# Edits to a minibinder against the putative toxin YafO

The target is the putative toxin YafO from Gammaproteobacteria.

Target sequence: MPSVELHVSLIEALGQEEAERLKSLFFAYKADHRPETFGRDVPFDWPAHVAQSELRHIHLLSDEQITRYKRLGIRRQIKQTSDMFLVYVQHLTQRHRYLLIAVIPEPAHERCRRQLTRLPGYADIAEAFHSS

Starting binder sequence: MSKEEKLFKKFLEEMKKKGPSTKGIKRFFHAFKEIVLDEYEEEIEELEEEDDEDDEEIEDELDEIEEEIEERIDDYQDKAIDQIKKEFKKENQ

Modelled complex:
């Protein structure tokens, strides 16, 4: 049974209600089935500090993107991309534990490439989570 | 003995000598990811060089490989952590 925690940075960015909605979706994702909102789910490969933290991100799909992928017959999670990321981490040894850390808003790929995000800080949060 | 089995046994021996650590586990995970990626490298290169197949079909095959890589890494990490817990379970009661 997954245990999903919300970091304060996510709550501060989205508000309690929206953060709790994402928590419920993520719980379902790990316990039952993939929500249509959750597309491609991959690790961060760069920079080294971030990659070594085991941070991952899920592409958060808009209603328009969900509709478009259904119309095109694109059903594979890995092919369902967006430019808005939910940043999270799975505990290194307590594998049922997950921490939702942040949302990187559009344009997320460009923000990451230009290092205009707080990914190094999110990596520090992930390291603290691994130790708890 | 496979590369991943050799890697895991080496890692367990280190933990028995030094104790388990977050840094050590992460080094092991990183090394395992590299082994898995290297195993698929030739298959990916062969697909990318294939001229007699449809580009959509090649992209689908590459996506399946990426999904298989991710599943294999996740499954192995869980199994490795389970084995580590088993090796040190008596000491953590």

All structures, and all judgments of whether an edit strengthens, weakens or preserves binding, are computed rather than measured.

## Round 1: T22D

Binder T22, in helix 2, rests against target L92. In the T22D variant, the binder's predicted hold on the target is far weaker, and the starting design remains the reference. The variant cannot be placed reliably on YafO. One possible reason is that the new carboxylate is poorly accommodated beside hydrophobic L92 and near the target's acidic E127.

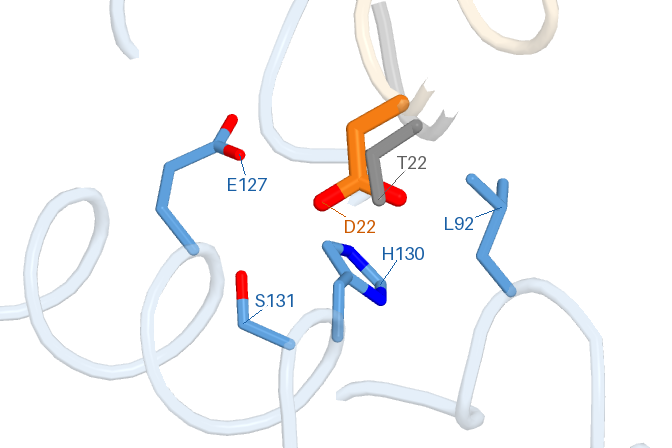
T22D is overlaid on the earlier pose near target L92, E127, H130 and S131, with the old side chain gray, the new one orange and target residues blue. Throughout, dashed lines are the polar contacts of just the one model drawn; only those that persist from model to model count as bonds in the text.

## Round 2: I25Y, K33S, E64M and E66K

In binder helix 2, I25 touches target L92 and K33 pairs with target E54. In helix 3, E64 and E66 form salt bridges with target R76 and R40, respectively, and E66 also meets target I78. Engineered into the reference, I25Y, K33S, E64M and E66K are predicted to loosen binding greatly, and are discarded. No dependable binding geometry emerges. Removing charge pairs while putting lysine near an arginine is plausibly costly, although no edit can be blamed individually.

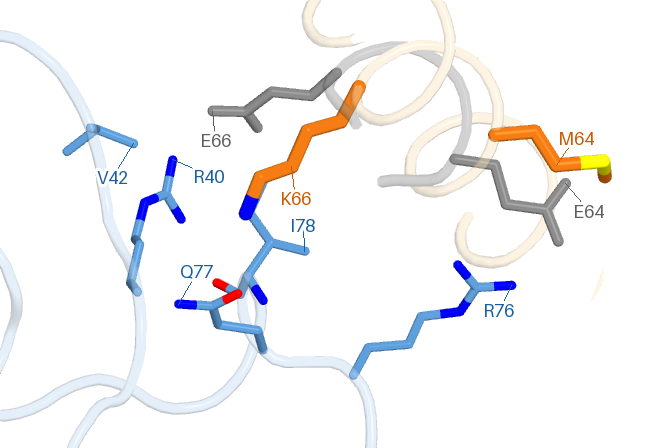
E66K and E64M are overlaid on the earlier pose near target R40, R76 and I78.

## Round 3: I81Q

Binder I81, in helix 3, lies against target T93 and R95. The computed binding outlook for I81Q is strongly negative, so the reference stands. The variant's position on the target is uncertain. A flexible, polar glutamine may be a poor substitute for a compact hydrocarbon against the nonpolar portions of threonine and arginine.

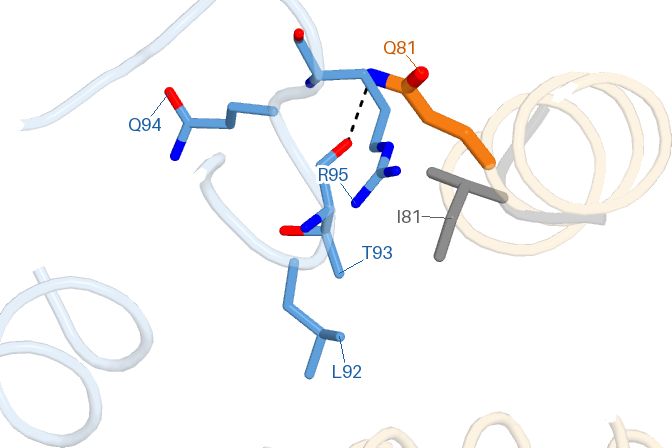
I81Q is shown with target L92, T93, Q94 and R95.

## Round 4: Q77W

Binder Q77, in helix 3, hydrogen-bonds to target R95. When Q77W is put into the binder, predicted affinity holds about level, and the edit is not adopted.

The tryptophan lies against target L92 and R95 and hydrogen-bonds to the L92 backbone. Binder I25, F29 and H30 gain contacts with target T93, E54 and Q52, respectively, while binder T22, I81 and K85 lose theirs with target L92, R95 and T93. These gains and losses appear to cancel.

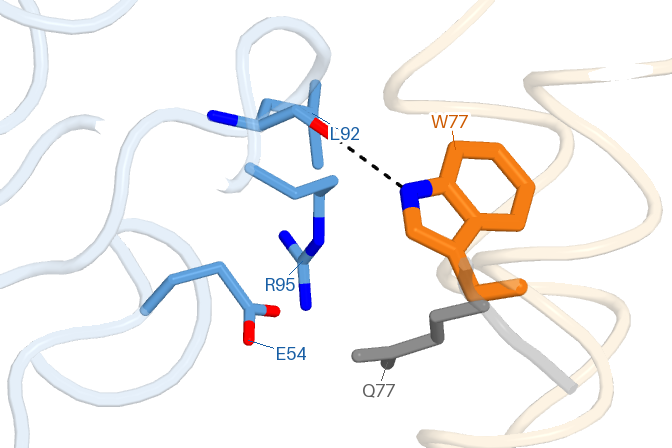
Q77W is shown with target E54, L92 and R95.

## Round 5: T22F

T22F puts an aromatic ring where the binder's threonine meets target L92. In this variant, the modelled hold on the target is weaker, and threonine stays. The complex is too uncertain to assign contacts, but the ring may be too bulky for the site despite its hydrophobic neighbor.

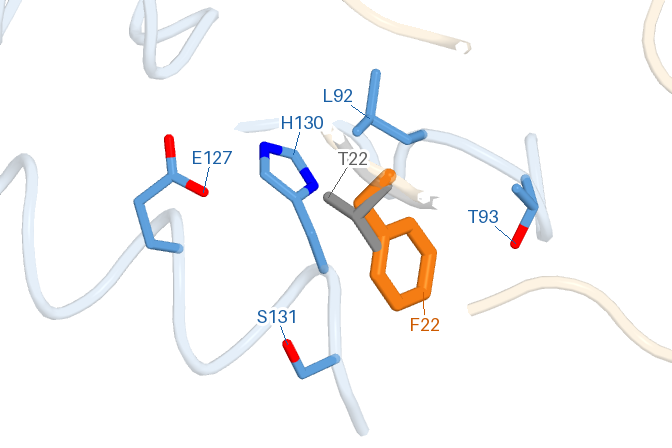
T22F is shown with target L92, T93, E127, H130 and S131.

## Round 6: T22N

T22N replaces the same threonine beside target L92 with a small, neutral amide. Engineered into the reference, it is predicted to tighten binding, and this variant becomes the reference. Binder N22 keeps the L92 contact and adds a hydrogen bond to the backbone of target H130. Asparagine resembles aspartate in size, so their opposite outcomes suggest that neutrality, or the ability to donate a hydrogen bond, matters here.

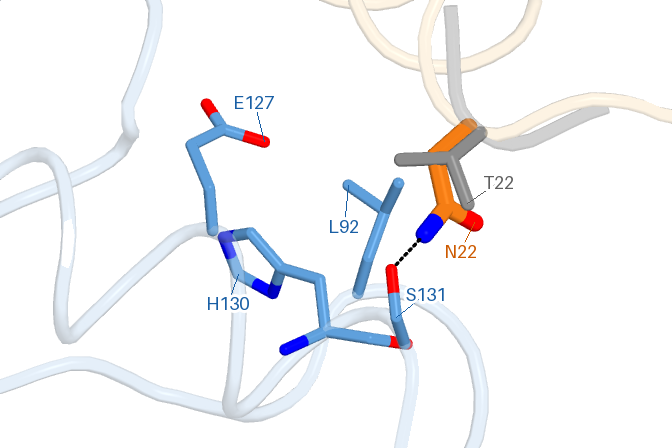
T22N is shown with target L92, E127, H130 and S131.

## Round 7: K26Q, E67D, E70Q and Q77D

Binder K26, in helix 2, touches target L92 and pairs with target E127. In helix 3, E67 contacts target I78, E70 pairs with target R56, and Q77 hydrogen-bonds to target R95. The predicted binding outlook for K26Q, E67D, E70Q and Q77D together is strongly negative, and the reference is retained. With no trustworthy arrangement of the complex, contacts cannot show which edits are responsible.

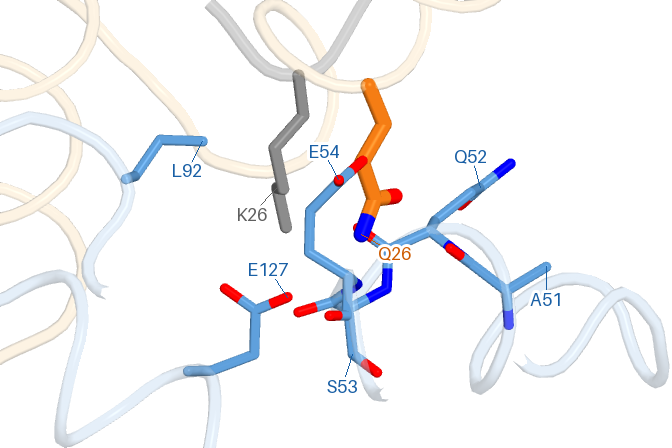
K26Q is overlaid on the earlier pose near target Q52, E54, L92 and E127.

## Round 8: K26F, F29W, D60S and E66F

Binder K26 and F29 both meet target L92 from helix 2. Binder K26, D60 and E66 form salt bridges with target E127, K79 and R40, respectively, and E66 also touches target I78. When K26F, F29W, D60S and E66F enter the binder, predicted affinity falls steeply, and the set is dropped. The binding mode is unresolved. Lost charge pairing and crowding around target L92 could both contribute.

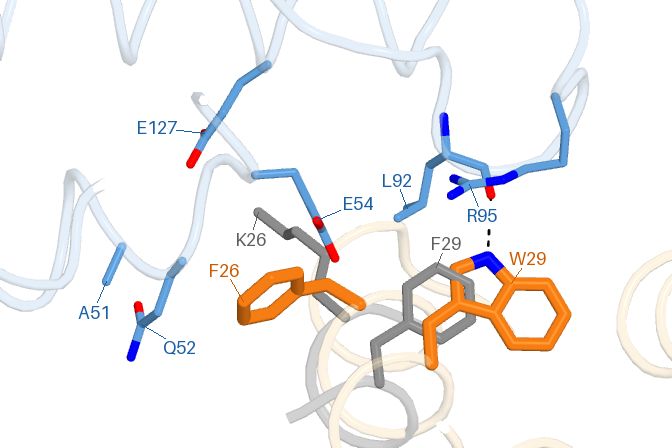
K26F and F29W are shown with target Q52, E54, L92, R95 and E127.

## Round 9: E70L

Binder E70 forms a salt bridge from helix 3 to target R56. In the E70L variant, the predicted hold on the target is stronger, and the edit joins the reference. Leucine settles against target P43, while binder D74, a helical turn away, takes over the bridge to R56. The benefit probably comes from adding a nonpolar contact without leaving the arginine unpaired.

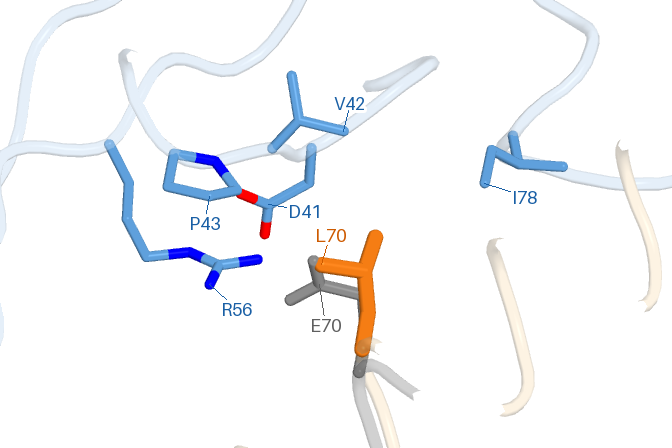
E70L is shown with target V42, P43 and R56.

## Round 10: F29D

Binder F29 presents its ring to target L92. Engineered into the reference, F29D is predicted to loosen binding severely, and is not kept. No reliable complex is obtained. Aspartate probably strips hydrophobic cover from L92 and may also repel nearby target E54.

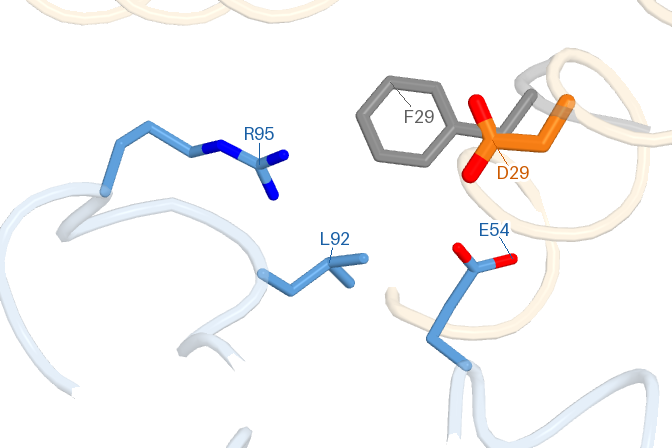
F29D is overlaid on the earlier pose near target E54, L92 and R95.

## Round 11: N22G, D60N, E64A and E66L

Binder N22 now touches target L92 and H130 and hydrogen-bonds to target S131 and the H130 backbone. Binder D60, E64 and E66 pair with target K79, R76 and R40, respectively, with E66 also against target I78. The computed binding outlook for N22G, D60N, E64A and E66L is strongly negative, leaving the reference unchanged. The variant has no well-defined placement. Losing the amide, losing the acids, or destabilizing helix 2 with glycine might each play a part.

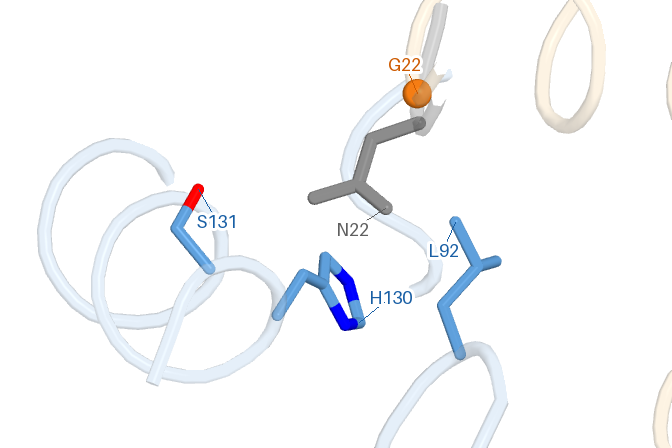
N22G is overlaid on the earlier pose near target L92, H130 and S131.

## Round 12: K26Q

Binder K26 lies along target L92 and E127, forming a salt bridge with the latter. When K26Q alone is put into the binder, predicted affinity rises, and the variant becomes the reference. Glutamine retains the L92 contact and hydrogen-bonds to both target E127 and the backbone of target Q52, which apparently outweighs the lost charge pair. The same edit is part of the unfavorable set in round 7, showing that a combination can conceal a useful edit.

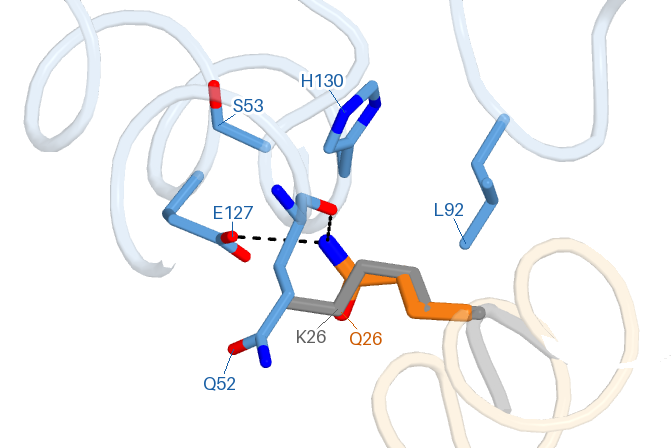
K26Q is shown with target Q52, S53, L92 and E127.

## Round 13: E64A, E67R, L70Y and I81Y

Binder E64 pairs with target R76, which binder E67 only grazes. Binder L70 meets target P43, and binder I81 meets target T93 and R95. In the variant carrying E64A, E67R, L70Y and I81Y, the predicted hold is far weaker, so the reference stays.

Binder A64 has no lasting target contact, and R67 lies against target I78 and K79, bringing its positive charge close to target R40 and K79. Binder Y70 contacts target V42 and P43 and hydrogen-bonds to target D45, while Y81 hydrogen-bonds to target R95 and the L92 backbone. Elsewhere, binder D60 and D78 lose their salt bridges, and N22 loses its packing against target H130. Repulsion and lost charge pairs plausibly outweigh the new hydrogen bonds.

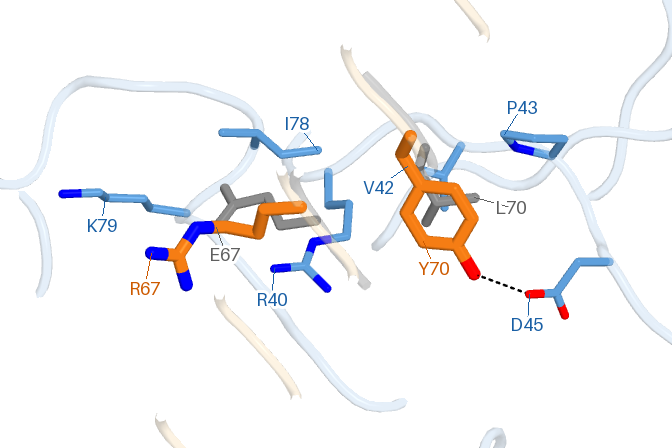
L70Y and E67R are shown near target R40, P43, D45 and K79, with the old binder overlaid on the new pose.

## Round 14: Q26A

Binder Q26 links target Q52 and E127 through hydrogen bonds and rests on target L92. Engineered into the reference, Q26A is predicted to loosen binding greatly, so glutamine is retained. Alanine only brushes Q52 and L92. A new hydrogen bond from binder Q77 to target E54 seems insufficient to replace the amide's interactions.

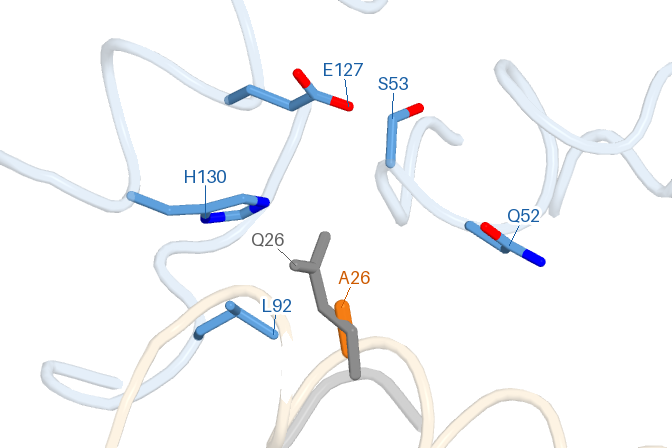
Q26A is shown with target Q52, S53, L92 and E127.

## Round 15: I81S

I81S shortens the binder side chain that contacts target T93 and R95. Its computed binding outlook is negative, and isoleucine stays. Serine still touches both residues and hydrogen-bonds to the backbone of target L92, while binder Q77 gains a hydrogen bond to target E54. Isoleucine's larger nonpolar surface is probably worth more than these polar additions.

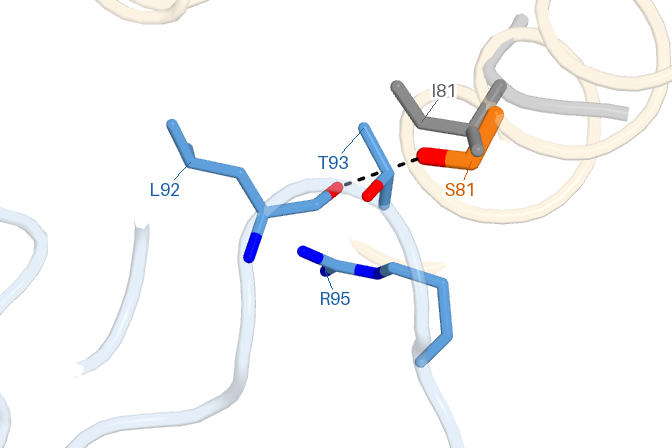
I81S is shown with target L92, T93 and R95.

## Round 16: I81H

I81H places an imidazole ring where binder I81 meets target T93 and R95. With this edit in the binder, predicted affinity falls sharply, and the reference is unchanged. Histidine keeps both contacts and hydrogen-bonds to the T93 backbone, but binder K85 loses its own bond to that backbone. The salt bridges from binder D74 and D78 to target R56 and R95 also disappear, suggesting that accommodating the ring disturbs the seating of helix 3.

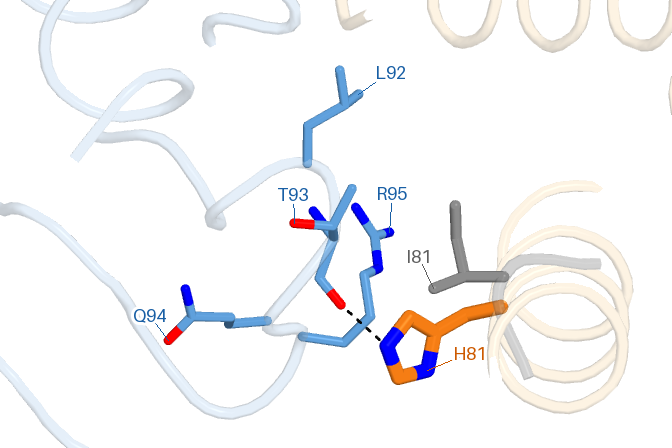
I81H is shown with target L92, T93, Q94 and R95.

## Round 17: D63L

Binder D63, in helix 3, lies against target I78 and K79. In the D63L variant, the predicted hold is essentially unchanged, and the edit is not carried forward. Leucine touches the same residues. Binder K23 gains a salt bridge to target E127, while binder E64 loses its packing against target R76. The charge at position 63 appears dispensable, perhaps because binder D60 already pairs with K79.

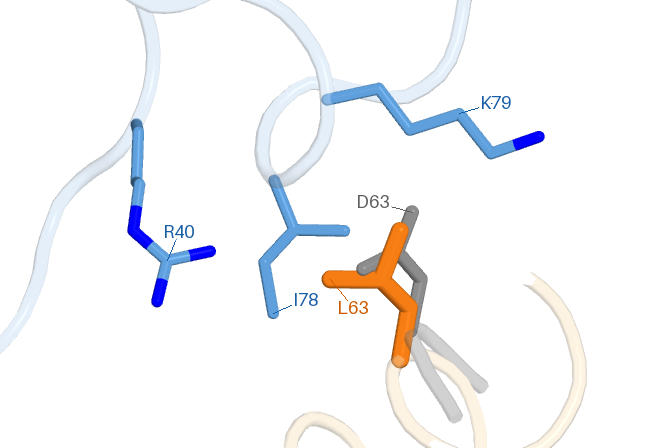
D63L is shown with target R40, I78 and K79.

## Round 18: F32Y, E61K, E64D and L70D

Binder F32 in helix 2 and E61 in helix 3 make no persistent target contact. Binder E64 lies against and pairs with target R76, and binder L70 touches target P43. Engineered into the reference, F32Y, E61K, E64D and L70D are predicted to tighten binding, and all are adopted.

Binder Y32 and K61 still lack steady contacts, and D64 preserves the bridge to R76. Binder D70 gives up P43 and replaces D74 as the partner of target R56. Shorter acids may pair with these arginines at a lower cost in flexibility, but the contacts do not clearly explain the gain, and no edit is tested alone.

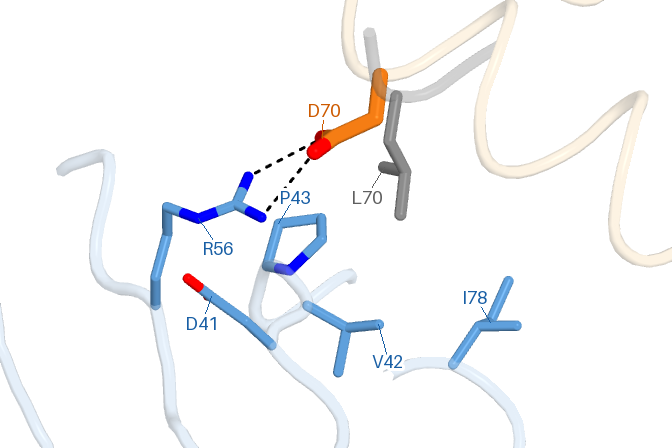
L70D is shown with target V42, P43 and R56.

## The design with T22N, K26Q, F32Y, E61K, E64D and E70D

The round 18 variant is the best overall. Its predicted binding is far better than that of the starting design, and its interface is modelled with confidence.

Final binder sequence: MSKEEKLFKKFLEEMKKKGPSNKGIQRFFHAYKEIVLDEYEEEIEELEEEDDEDDEEIEDKLDDIEEEIDERIDDYQDKAIDQIKKEFKKENQ

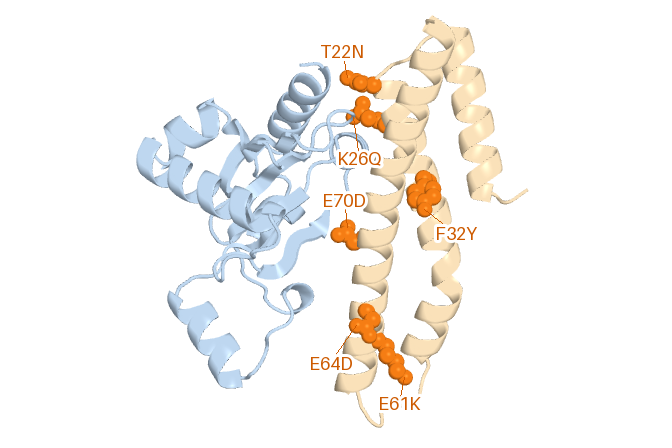
The whole final complex is shown with the target pale blue, the binder pale orange and side chains that differ from the start as orange spheres.

## What YafO wants from a binder

The predictions favor a helix 2 that surrounds target L92 with hydrophobic I25 and F29 and with neutral amides at positions 22 and 26. Binder N22 reaches target H130 and S131, Q26 links target Q52 and E127, and K33 pairs with target E54.

Along helix 3, they favor acids facing the target's basic residues: binder D60 and D63 toward K79, D64 and E67 toward R76, E66 toward R40, D70 toward R56, and D78 toward R95. Support for these charges comes mostly from combined edits, and leucine is accommodated at 63 or 70, where a neighboring acid can supply the pairing. Farther along, isoleucine is the preferred residue tried at 81, against target T93 and R95. It is flanked by hydrogen bonds from binder K85 and Q77, although position 77 also tolerates tryptophan.

The predictions disfavor aspartate at binder positions 22 and 29, phenylalanine at 22, truncation to alanine at 26, and polar replacements at 81. Less directly, they argue against removing several salt bridges at once or placing positive charge near target R40 and K79.